Designing a nanobody against a Pseudomonas DUF7716 domain

A glutamate sits on a helix of the target, a DUF7716 domain-containing protein from an unclassified Pseudomonas, with small polar side chains, an arginine and several greasy residues nearby. The binder addressing this site is a 116-residue nanobody. Every structure and outcome here comes from a computer prediction, and none has been tested in the laboratory.

Target sequence: MNTFEVKEPILISTLIETVRLGHEFDDDLCLYSSDAADRIRADLVCYLDDYPDVVNDKDHYSTFVTTNNLHLLYYGEQFKDVMINALTQKPQASIGEIIEALNYYMENDDFLDHKLTPSA

Starting nanobody: QVQLQESGGGLVQPGGSLRLSCAASGDISGIIAIGWYRQSPGKQRELVATITSSDLALHVYSVKGRFTISRENAKNAWYLQMNSLKPEDTGVYYCHALSIDEPGSWGQGTQVTVSS

Folding the sequences together gives this model.
Amino acid sequence: MNTFEVKEPILISTLIETVRLGHEFDDDLCLYSSDAADRIRADLVCYLDDYPDVVNDKDHYSTFVTTNNLHLLYYGEQFKDVMINALTQKPQASIGEIIEALNYYMENDDFLDHKLTPSA
Amino acid sequence: QVQLQESGGGLVQPGGSLRLSCAASGDISGIIAIGWYRQSPGKQRELVATITSSDLALHVYSVKGRFTISRENAKNAWYLQMNSLKPEDTGVYYCHALSIDEPGSWGQGTQVTVSS
């Protein structure tokens, strides 16, 4: 039940919104971006593609990822977990608040406490 | 703070065409994407198409090649051109404004009925 095609550009905020609206996210995929920045912005364009294979304890990315100089942004399982955690804490979380949660997890390997976050 | 009004729905025969319009009022500076969603009886709202403020358009599989989302040059109106309509396209079509700091805004919906 994938709403979006793999290997096609998606605005990350649109992906977040569709998941928030109840569309199923395929956590067997990863998010990739051409932007190697260490923070997600609302206008970031991302792509869905397979998890890397592990060869000799090193990640081996798909031809699409390597040819387009894409960088792993999020493992799908982790993206889904952060989405679930954020929306369970605050069902009305804004896109900005969800992006803050995603960035917090990237930096801390922990979930943001949304009860301490001001409403947008 | 953003208000959306849809128009252009109606009754049309299979194979026909309709153009839906979405007009935004209020503070539109925070809108990063506009989407068209549809809801058939007994189903959840489903995405049909989106367009970003930078004109990146995306259409779901079931409407690719038949529907086209577009934006007015003045940036306060959006359209969904629907060609080759099928009975399964029947539903209420909603315009949705995606913003960073506010919950998304929905219009009231416009009914599209495709029937012989």

Residues are numbered sequentially along each chain, with no antibody numbering scheme. At the start, the nanobody's CDR2 lies against the target's Phe4, Pro9, Ile10, Leu11, Thr14 and Val45. CDR3 reaches the glutamate, Glu17, along with target Ser13, Ala42, Ile95 and Gly96, while the framework covers target Leu21.

All mutations are in the nanobody. Each variant is built on the baseline, the best design so far, and its mutations are dropped unless it becomes the new baseline.

1. Does the D101L, G104D variant outperform the baseline in predicted binding? No, it underperforms. In CDR3, Asp101 only grazes target Ser94, and Gly104 only grazes target Arg20. An aspartate at 104 might pair with that arginine, but it could also be repelled by target Glu17. The variant has no reliable pose to tell which happens.

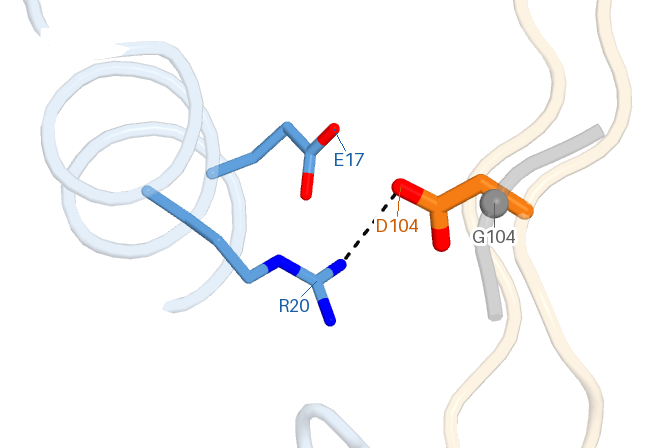
G104D beside target Glu17 and Arg20, with the old side chain gray, the new one orange and target residues blue. Dashes in these pictures mark polar contacts in a single prediction; some don't hold up in repeat predictions, and the text doesn't count them.

2. What verdict would you give L58F with D101E for binding the target? Very unfavourable; predicted binding drops sharply. Leu58 in CDR2 rests against target Phe4 and Ile10, while Asp101 is marginal to the interface. Phenylalanine keeps the greasy character but may be too broad and rigid here. Without a dependable pose, that remains a guess.

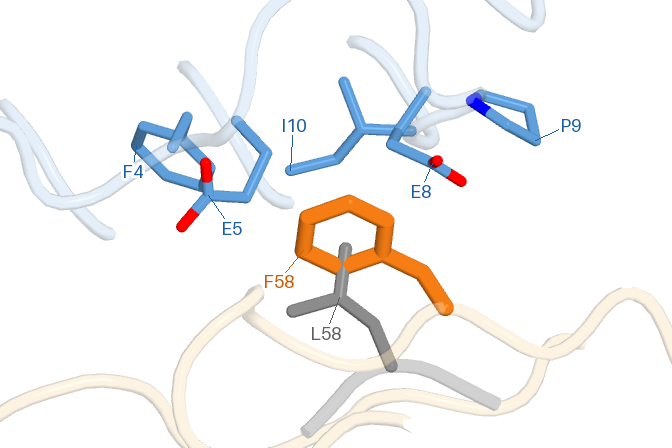
L58F with target Phe4, Glu5, Glu8, Pro9 and Ile10.

3. Would the I32K, T52N variant be a stronger or a weaker candidate? Much weaker, the prediction suggests. Ile32 in CDR1 brushes target Leu11, Ser13 and Ala42, and Thr52 in CDR2 leans on that same leucine. Both replacements bring more polar groups toward a hydrophobic side chain, which may explain why no convincing complex emerges.

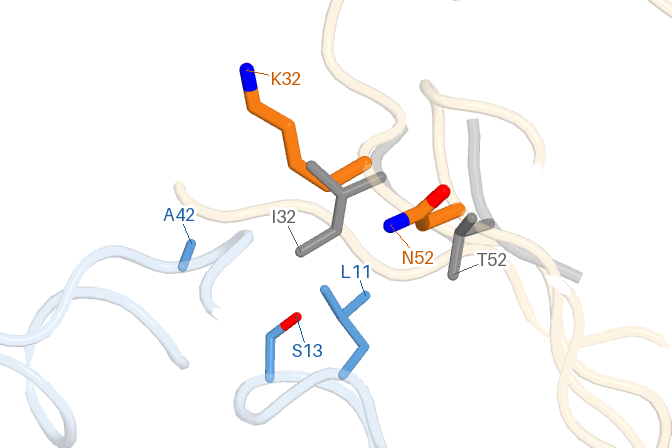
T52N and I32K near target Leu11, Ser13 and Ala42.

4. Where does the L58E, L98I variant land relative to the baseline? Below it in predicted binding. Leu98 in CDR3 touches target Ser13, Glu17 and Ile95, and isoleucine preserves its size and chemistry. Glutamate at 58 is the harsher change, putting a charge where leucine meets target Phe4 and Ile10. The pose is too uncertain to assign blame.

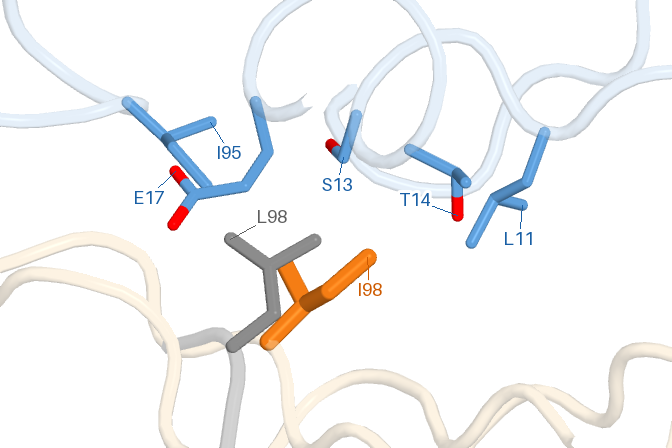
L98I among target Leu11, Ser13, Thr14, Glu17 and Ile95.

5. Is L98E with S99V predicted to be affinity-enhancing, affinity-reducing or affinity-neutral? About neutral. Glu98 gives up leucine's contact with target Ile95, stays against Glu17, and hydrogen-bonds to Ser13 and Thr14. Val99, like the serine before it, hardly reaches target Ile95. Elsewhere, Leu58 picks up target Pro9 and Ile100 picks up target Gly96. The new bonds may simply offset the cost of placing one acid beside another.

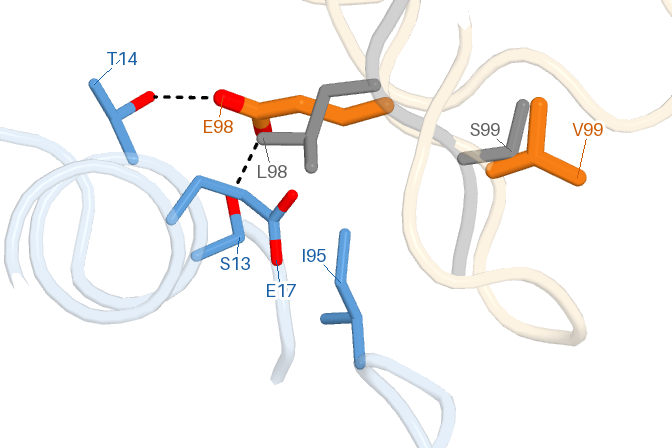
L98E and S99V with target Ser13, Thr14, Glu17 and Ile95.

6. Does the L98I, G104P variant outperform the baseline in predicted binding? Yes, and it becomes the new baseline. Ile98 trades target Glu17 and Ile95 for Thr14 while keeping Ser13. Pro104 lies against target Glu17 and Arg20, where glycine offered almost nothing, and its ring may also stiffen CDR3. Ile32 settles onto target Ala42, although Thr50 leaves target Thr14 and Ile100 loses its backbone hydrogen bond to target Ile95. The credit belongs to the pair, but the result makes L58E the likelier problem in variant 4.

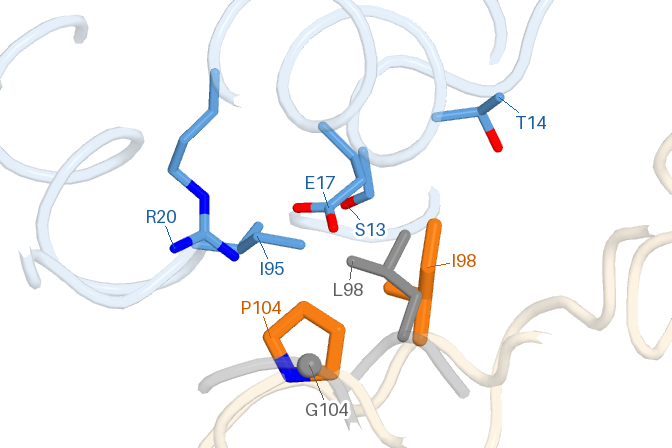
L98I and G104P against target Ser13, Thr14, Glu17, Arg20 and Ile95.

7. What verdict would you give H96F with P104L? Strongly unfavourable; computed binding falls a long way, and no trustworthy pose remains. In the baseline, the nanobody's His96 hydrogen-bonds to target Glu17, and Pro104 flanks the same residue. Phenylalanine keeps a ring but cannot make that bond, and leucine lacks proline's backbone restraint. Either loss could matter.

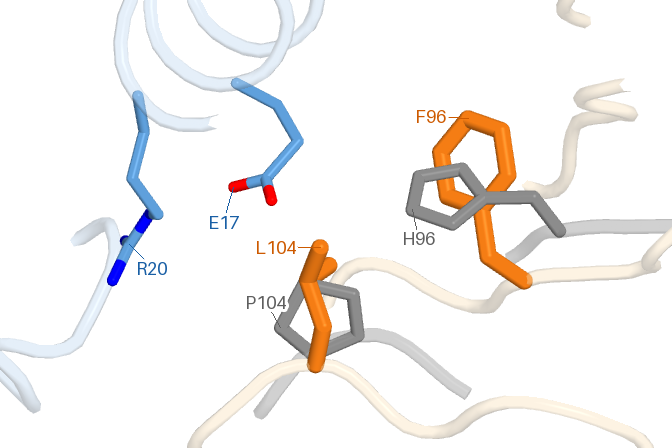
P104L and H96F beside target Glu17 and Arg20.

8. Would the A33R, P104K variant be a stronger or a weaker candidate? Far weaker, by prediction. Ala33 in CDR1 just reaches target Leu11 and Thr14, an uncharged spot that seems poorly suited to arginine. Lysine at 104 could attract target Glu17, but it replaces a compact ring with a flexible cation near target Arg20. Neither can be placed with confidence.

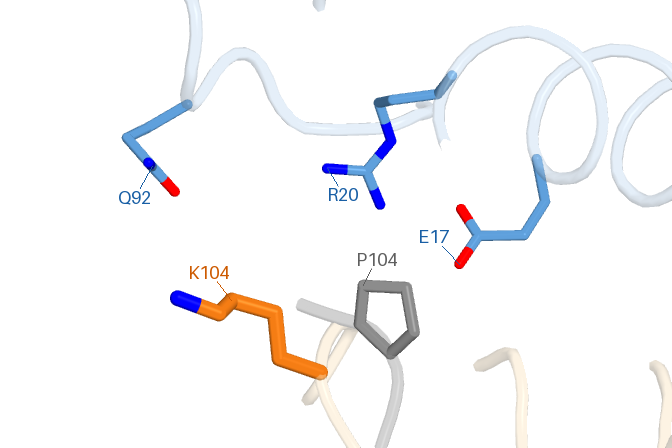
P104K, laid onto the earlier design's pose, near target Glu17, Arg20 and Gln92.

9. Where does the I98Y, P104L variant land relative to the baseline? Below it in modelled binding. Tyr98 keeps target Ser13 and Thr14 and adds Glu17, while Leu104 keeps target Glu17 and Arg20 and adds Ile95. The nanobody's Leu47 and Thr50 also gain target Thr14. These broader contacts do not explain the decline. Still, Leu104 can sit in a defined pose, which casts more suspicion on H96F in variant 7.

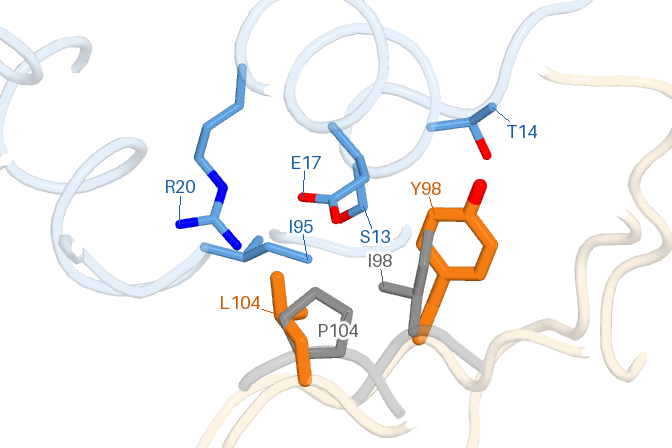
I98Y and P104L with target Ser13, Thr14, Glu17, Arg20 and Ile95.

10. How would you categorise the predicted effect of A33T with I98P on affinity? Strongly reducing. Threonine adds a hydroxyl where Ala33 skims target Leu11 and Thr14. Proline shortens the side chain that meets target Ser13 and Thr14, and it removes a backbone NH, possibly distorting CDR3. The model finds no settled arrangement to separate these effects.

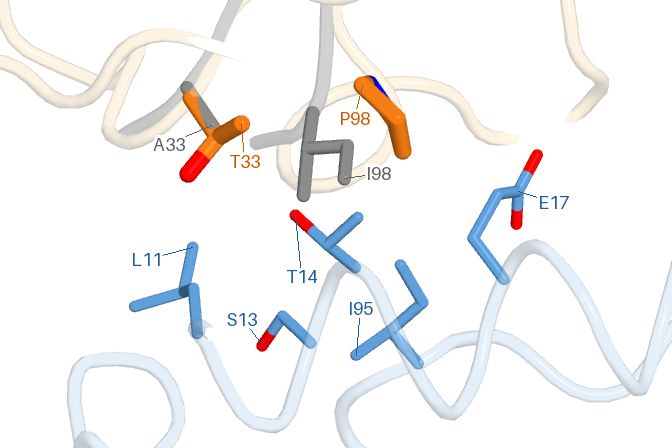
I98P and A33T, laid onto the earlier design's pose, with target Leu11, Ser13, Thr14, Glu17 and Ile95.

11. Does the L56I, H96R variant outperform the baseline in predicted binding? No, it falls far short. Leu56 in CDR2 contacts target Pro9 and Val45, and isoleucine shifts its branch point. Arginine looks like a natural partner for target Glu17, yet it may be too long to take over from His96. No credible pose appears, so there is no evidence of a salt bridge.

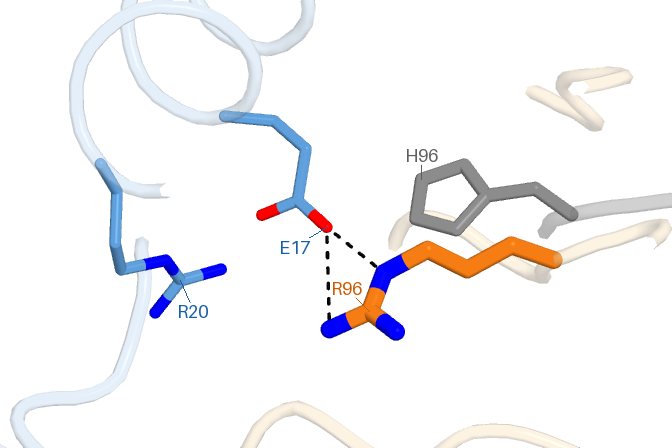
H96R near target Glu17 and Arg20.

12. What verdict would you give I32V with L56D? Unfavourable; predicted binding goes down. Ile32 rests on target Leu11 and Ala42, whereas the shorter valine only skims Ala42 and Asp43. Asp56 holds no lasting contact in place of leucine's with target Pro9 and Val45. Both positions lose hydrophobic packing, and the charged one probably suits its surroundings less.

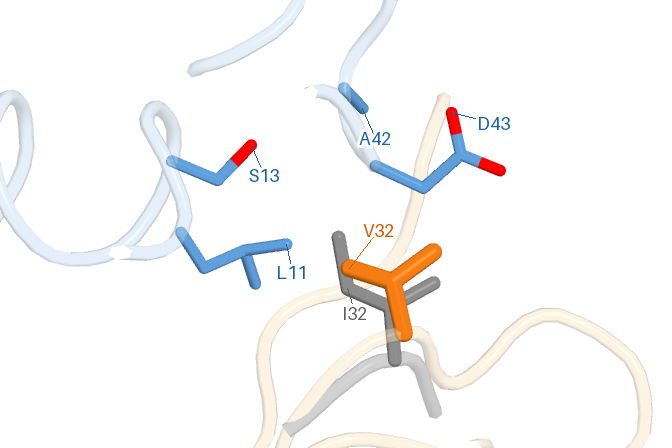
I32V near target Leu11, Ser13, Ala42 and Asp43.

13. Would the L58F, I100L variant be a stronger or a weaker candidate? Much weaker, according to the model, which cannot dock it convincingly. Leu58 still lies against target Phe4 and Ile10, and Ile100 in CDR3 against target Ala42. Both swaps keep hydrophobicity and alter shape. The echo of variant 2 points toward the phenylalanine without clearing I100L.

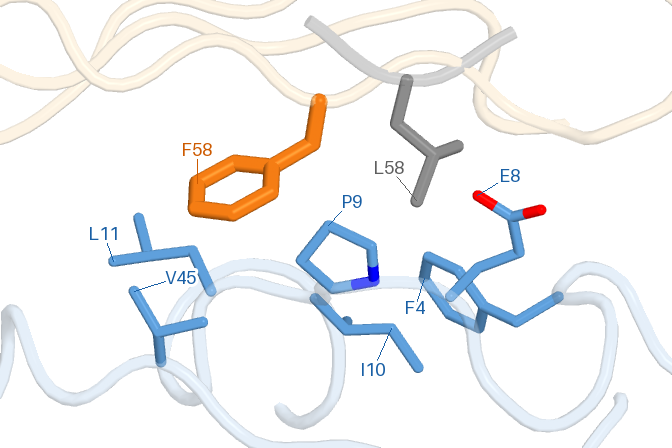
L58F with target Phe4, Glu8, Pro9, Ile10, Leu11 and Val45.

14. Where does the L56F, P104N variant land relative to the baseline? Far below it in predicted binding. Phenylalanine adds bulk where Leu56 meets target Pro9 and Val45. Asparagine could hydrogen-bond to target Glu17 or Arg20, but it sacrifices the proline ring that lies against them. The pose is unresolved, so either mutation may be responsible.

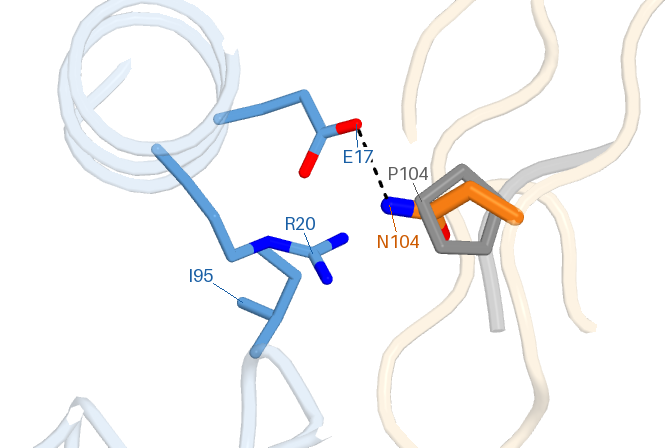
P104N near target Glu17, Arg20 and Ile95.

15. How would you categorise the expected effect of L56F with L58F on affinity? Strongly reducing. The two CDR2 leucines together cover target Phe4, Pro9, Ile10 and Val45. Aromatic rings might seem a good match for such a greasy patch, but no reliable complex results. Crowding is a plausible cause.

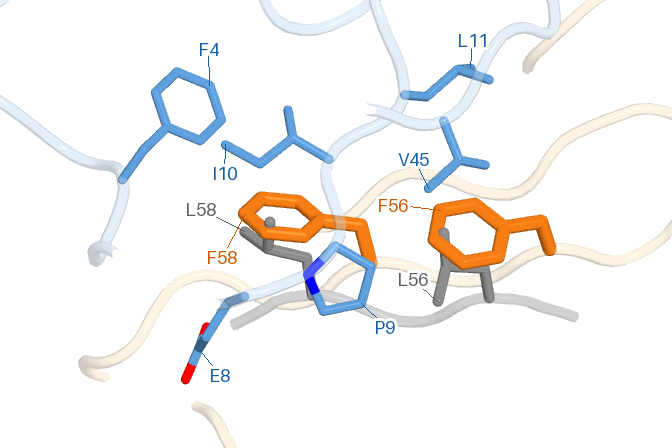
L56F and L58F with target Phe4, Glu8, Pro9, Ile10, Leu11 and Val45.

16. Does the I32V, A33I variant outperform the baseline in predicted binding? Yes, by a wide margin, and it becomes the baseline. Val32 lets go of target Leu11 and Ala42, while Ile33 presses on Leu11, which alanine scarcely reached. The interface also shifts. Gln44 hydrogen-bonds to the backbone of target Gly22, and Leu47 and Thr50 gain target Thr14. Leu47 leaves target Thr3 and Phe4, and Leu56 leaves target Pro9. Since I32V also appears in the weaker variant 12, Ile33 is the likelier driver, though it is never tested alone.

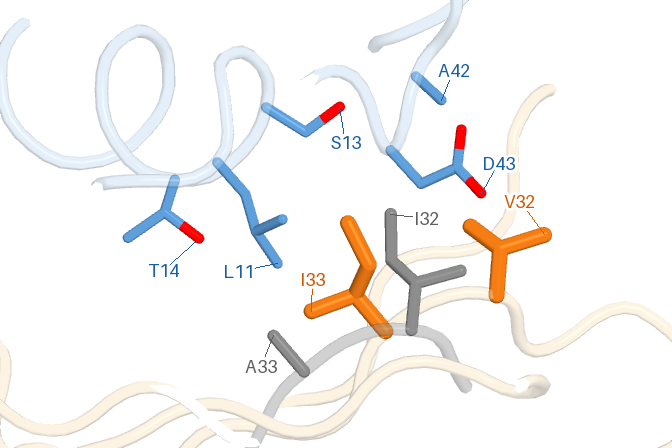
A33I and I32V with target Leu11, Ser13, Thr14, Ala42 and Asp43.

17. What verdict would you give L58W with H96K? Very unfavourable; modelled binding drops steeply, leaving no dependable pose. Leu58 now nestles against target Pro9, Ile10 and Leu11, where tryptophan may not fit. His96 still lies against target Glu17, though without its hydrogen bond. As with arginine, offering that glutamate a positive charge does not rescue the variant.

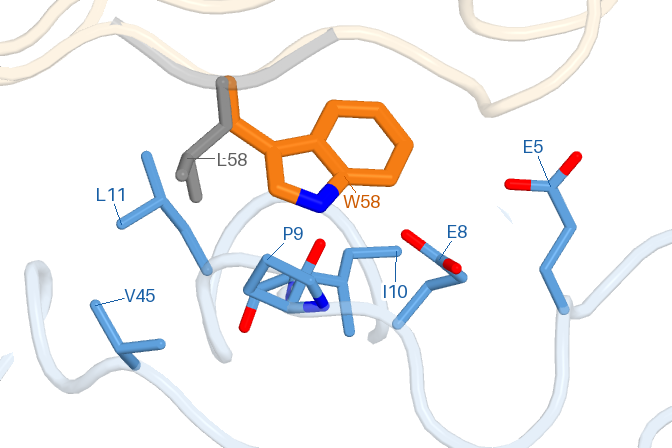
L58W, laid onto the earlier design's pose, with target Glu5, Glu8, Pro9, Ile10, Leu11 and Val45.

18. Would the L58F, I98S variant be a stronger or a weaker candidate? Far weaker, the prediction indicates. Ile98 now touches target Ser13 and Ile95, and serine would remove most of that nonpolar surface. Phenylalanine again replaces the leucine at target Pro9, Ile10 and Leu11. As in every variant carrying L58F, the binder cannot be placed reliably.

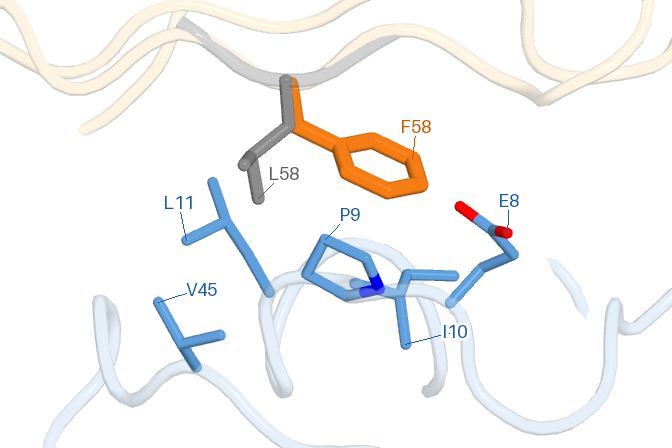
L58F, laid onto the earlier design's pose, with target Glu8, Pro9, Ile10, Leu11 and Val45.

19. Where does the L58A, E102D variant land relative to the baseline? Far below it in computed binding, with no clear pose. Glu102 in CDR3 only brushes target Ser94 and Ile95, and aspartate keeps its charge. Alanine strips away most of the side chain that meets target Pro9, Ile10 and Leu11, so it is the likelier cause. Position 58 seems to need filling as well as freedom from crowding.

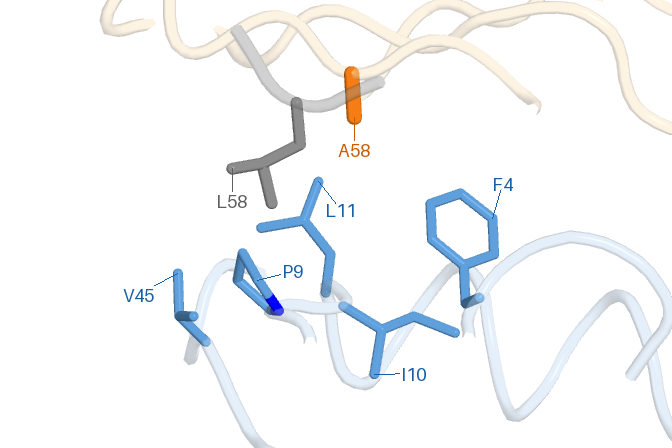
L58A with target Phe4, Pro9, Ile10, Leu11 and Val45.

The best design overall is variant 16, which carries I32V, A33I, L98I and G104P. It is predicted to bind far better than the starting nanobody, and its modelled interface is moderately confident.

Final nanobody: QVQLQESGGGLVQPGGSLRLSCAASGDISGIVIIGWYRQSPGKQRELVATITSSDLALHVYSVKGRFTISRENAKNAWYLQMNSLKPEDTGVYYCHAISIDEPPSWGQGTQVTVSS

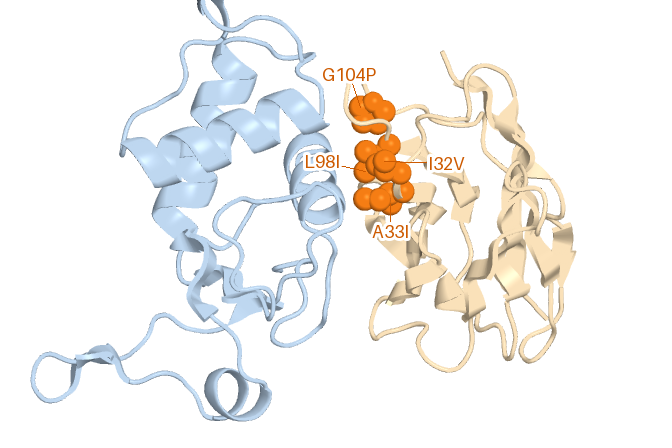
The final complex, with the target pale blue, the binder pale orange and side chains that differ from the start as orange spheres.

What does this target want from a binder? The predictions favour medium-sized aliphatic side chains over its Pro9, Ile10 and Leu11: leucine at nanobody position 58 and isoleucine at 33, supported by Thr52. On the target's helix, they favour His96 and Pro104 against Glu17. Position 98 suits isoleucine, which meets target Ser13 and Ile95, although a variant with glutamate there holds level. Ile100 ties CDR3 to target Ser94 and Gly96 through backbone hydrogen bonds.

The framework, never mutated here, completes the modelled interface. Tyr37 and Trp106 cover target Leu21, and Leu47 and Thr50 meet target Thr14. Gln44, Arg45 and Tyr61 hydrogen-bond to target Gly22, His23 and Glu5 respectively, and Lys64 forms a salt bridge with target Glu8.

The predictions argue against aromatic, charged or very small residues at 58, arginine or threonine at 33, and replacing Leu56, His96 or Pro104, even with a charge that looks complementary. Because mutations always come in pairs, these preferences are inferences. Taken together, they favour a close fit over added bulk or charge.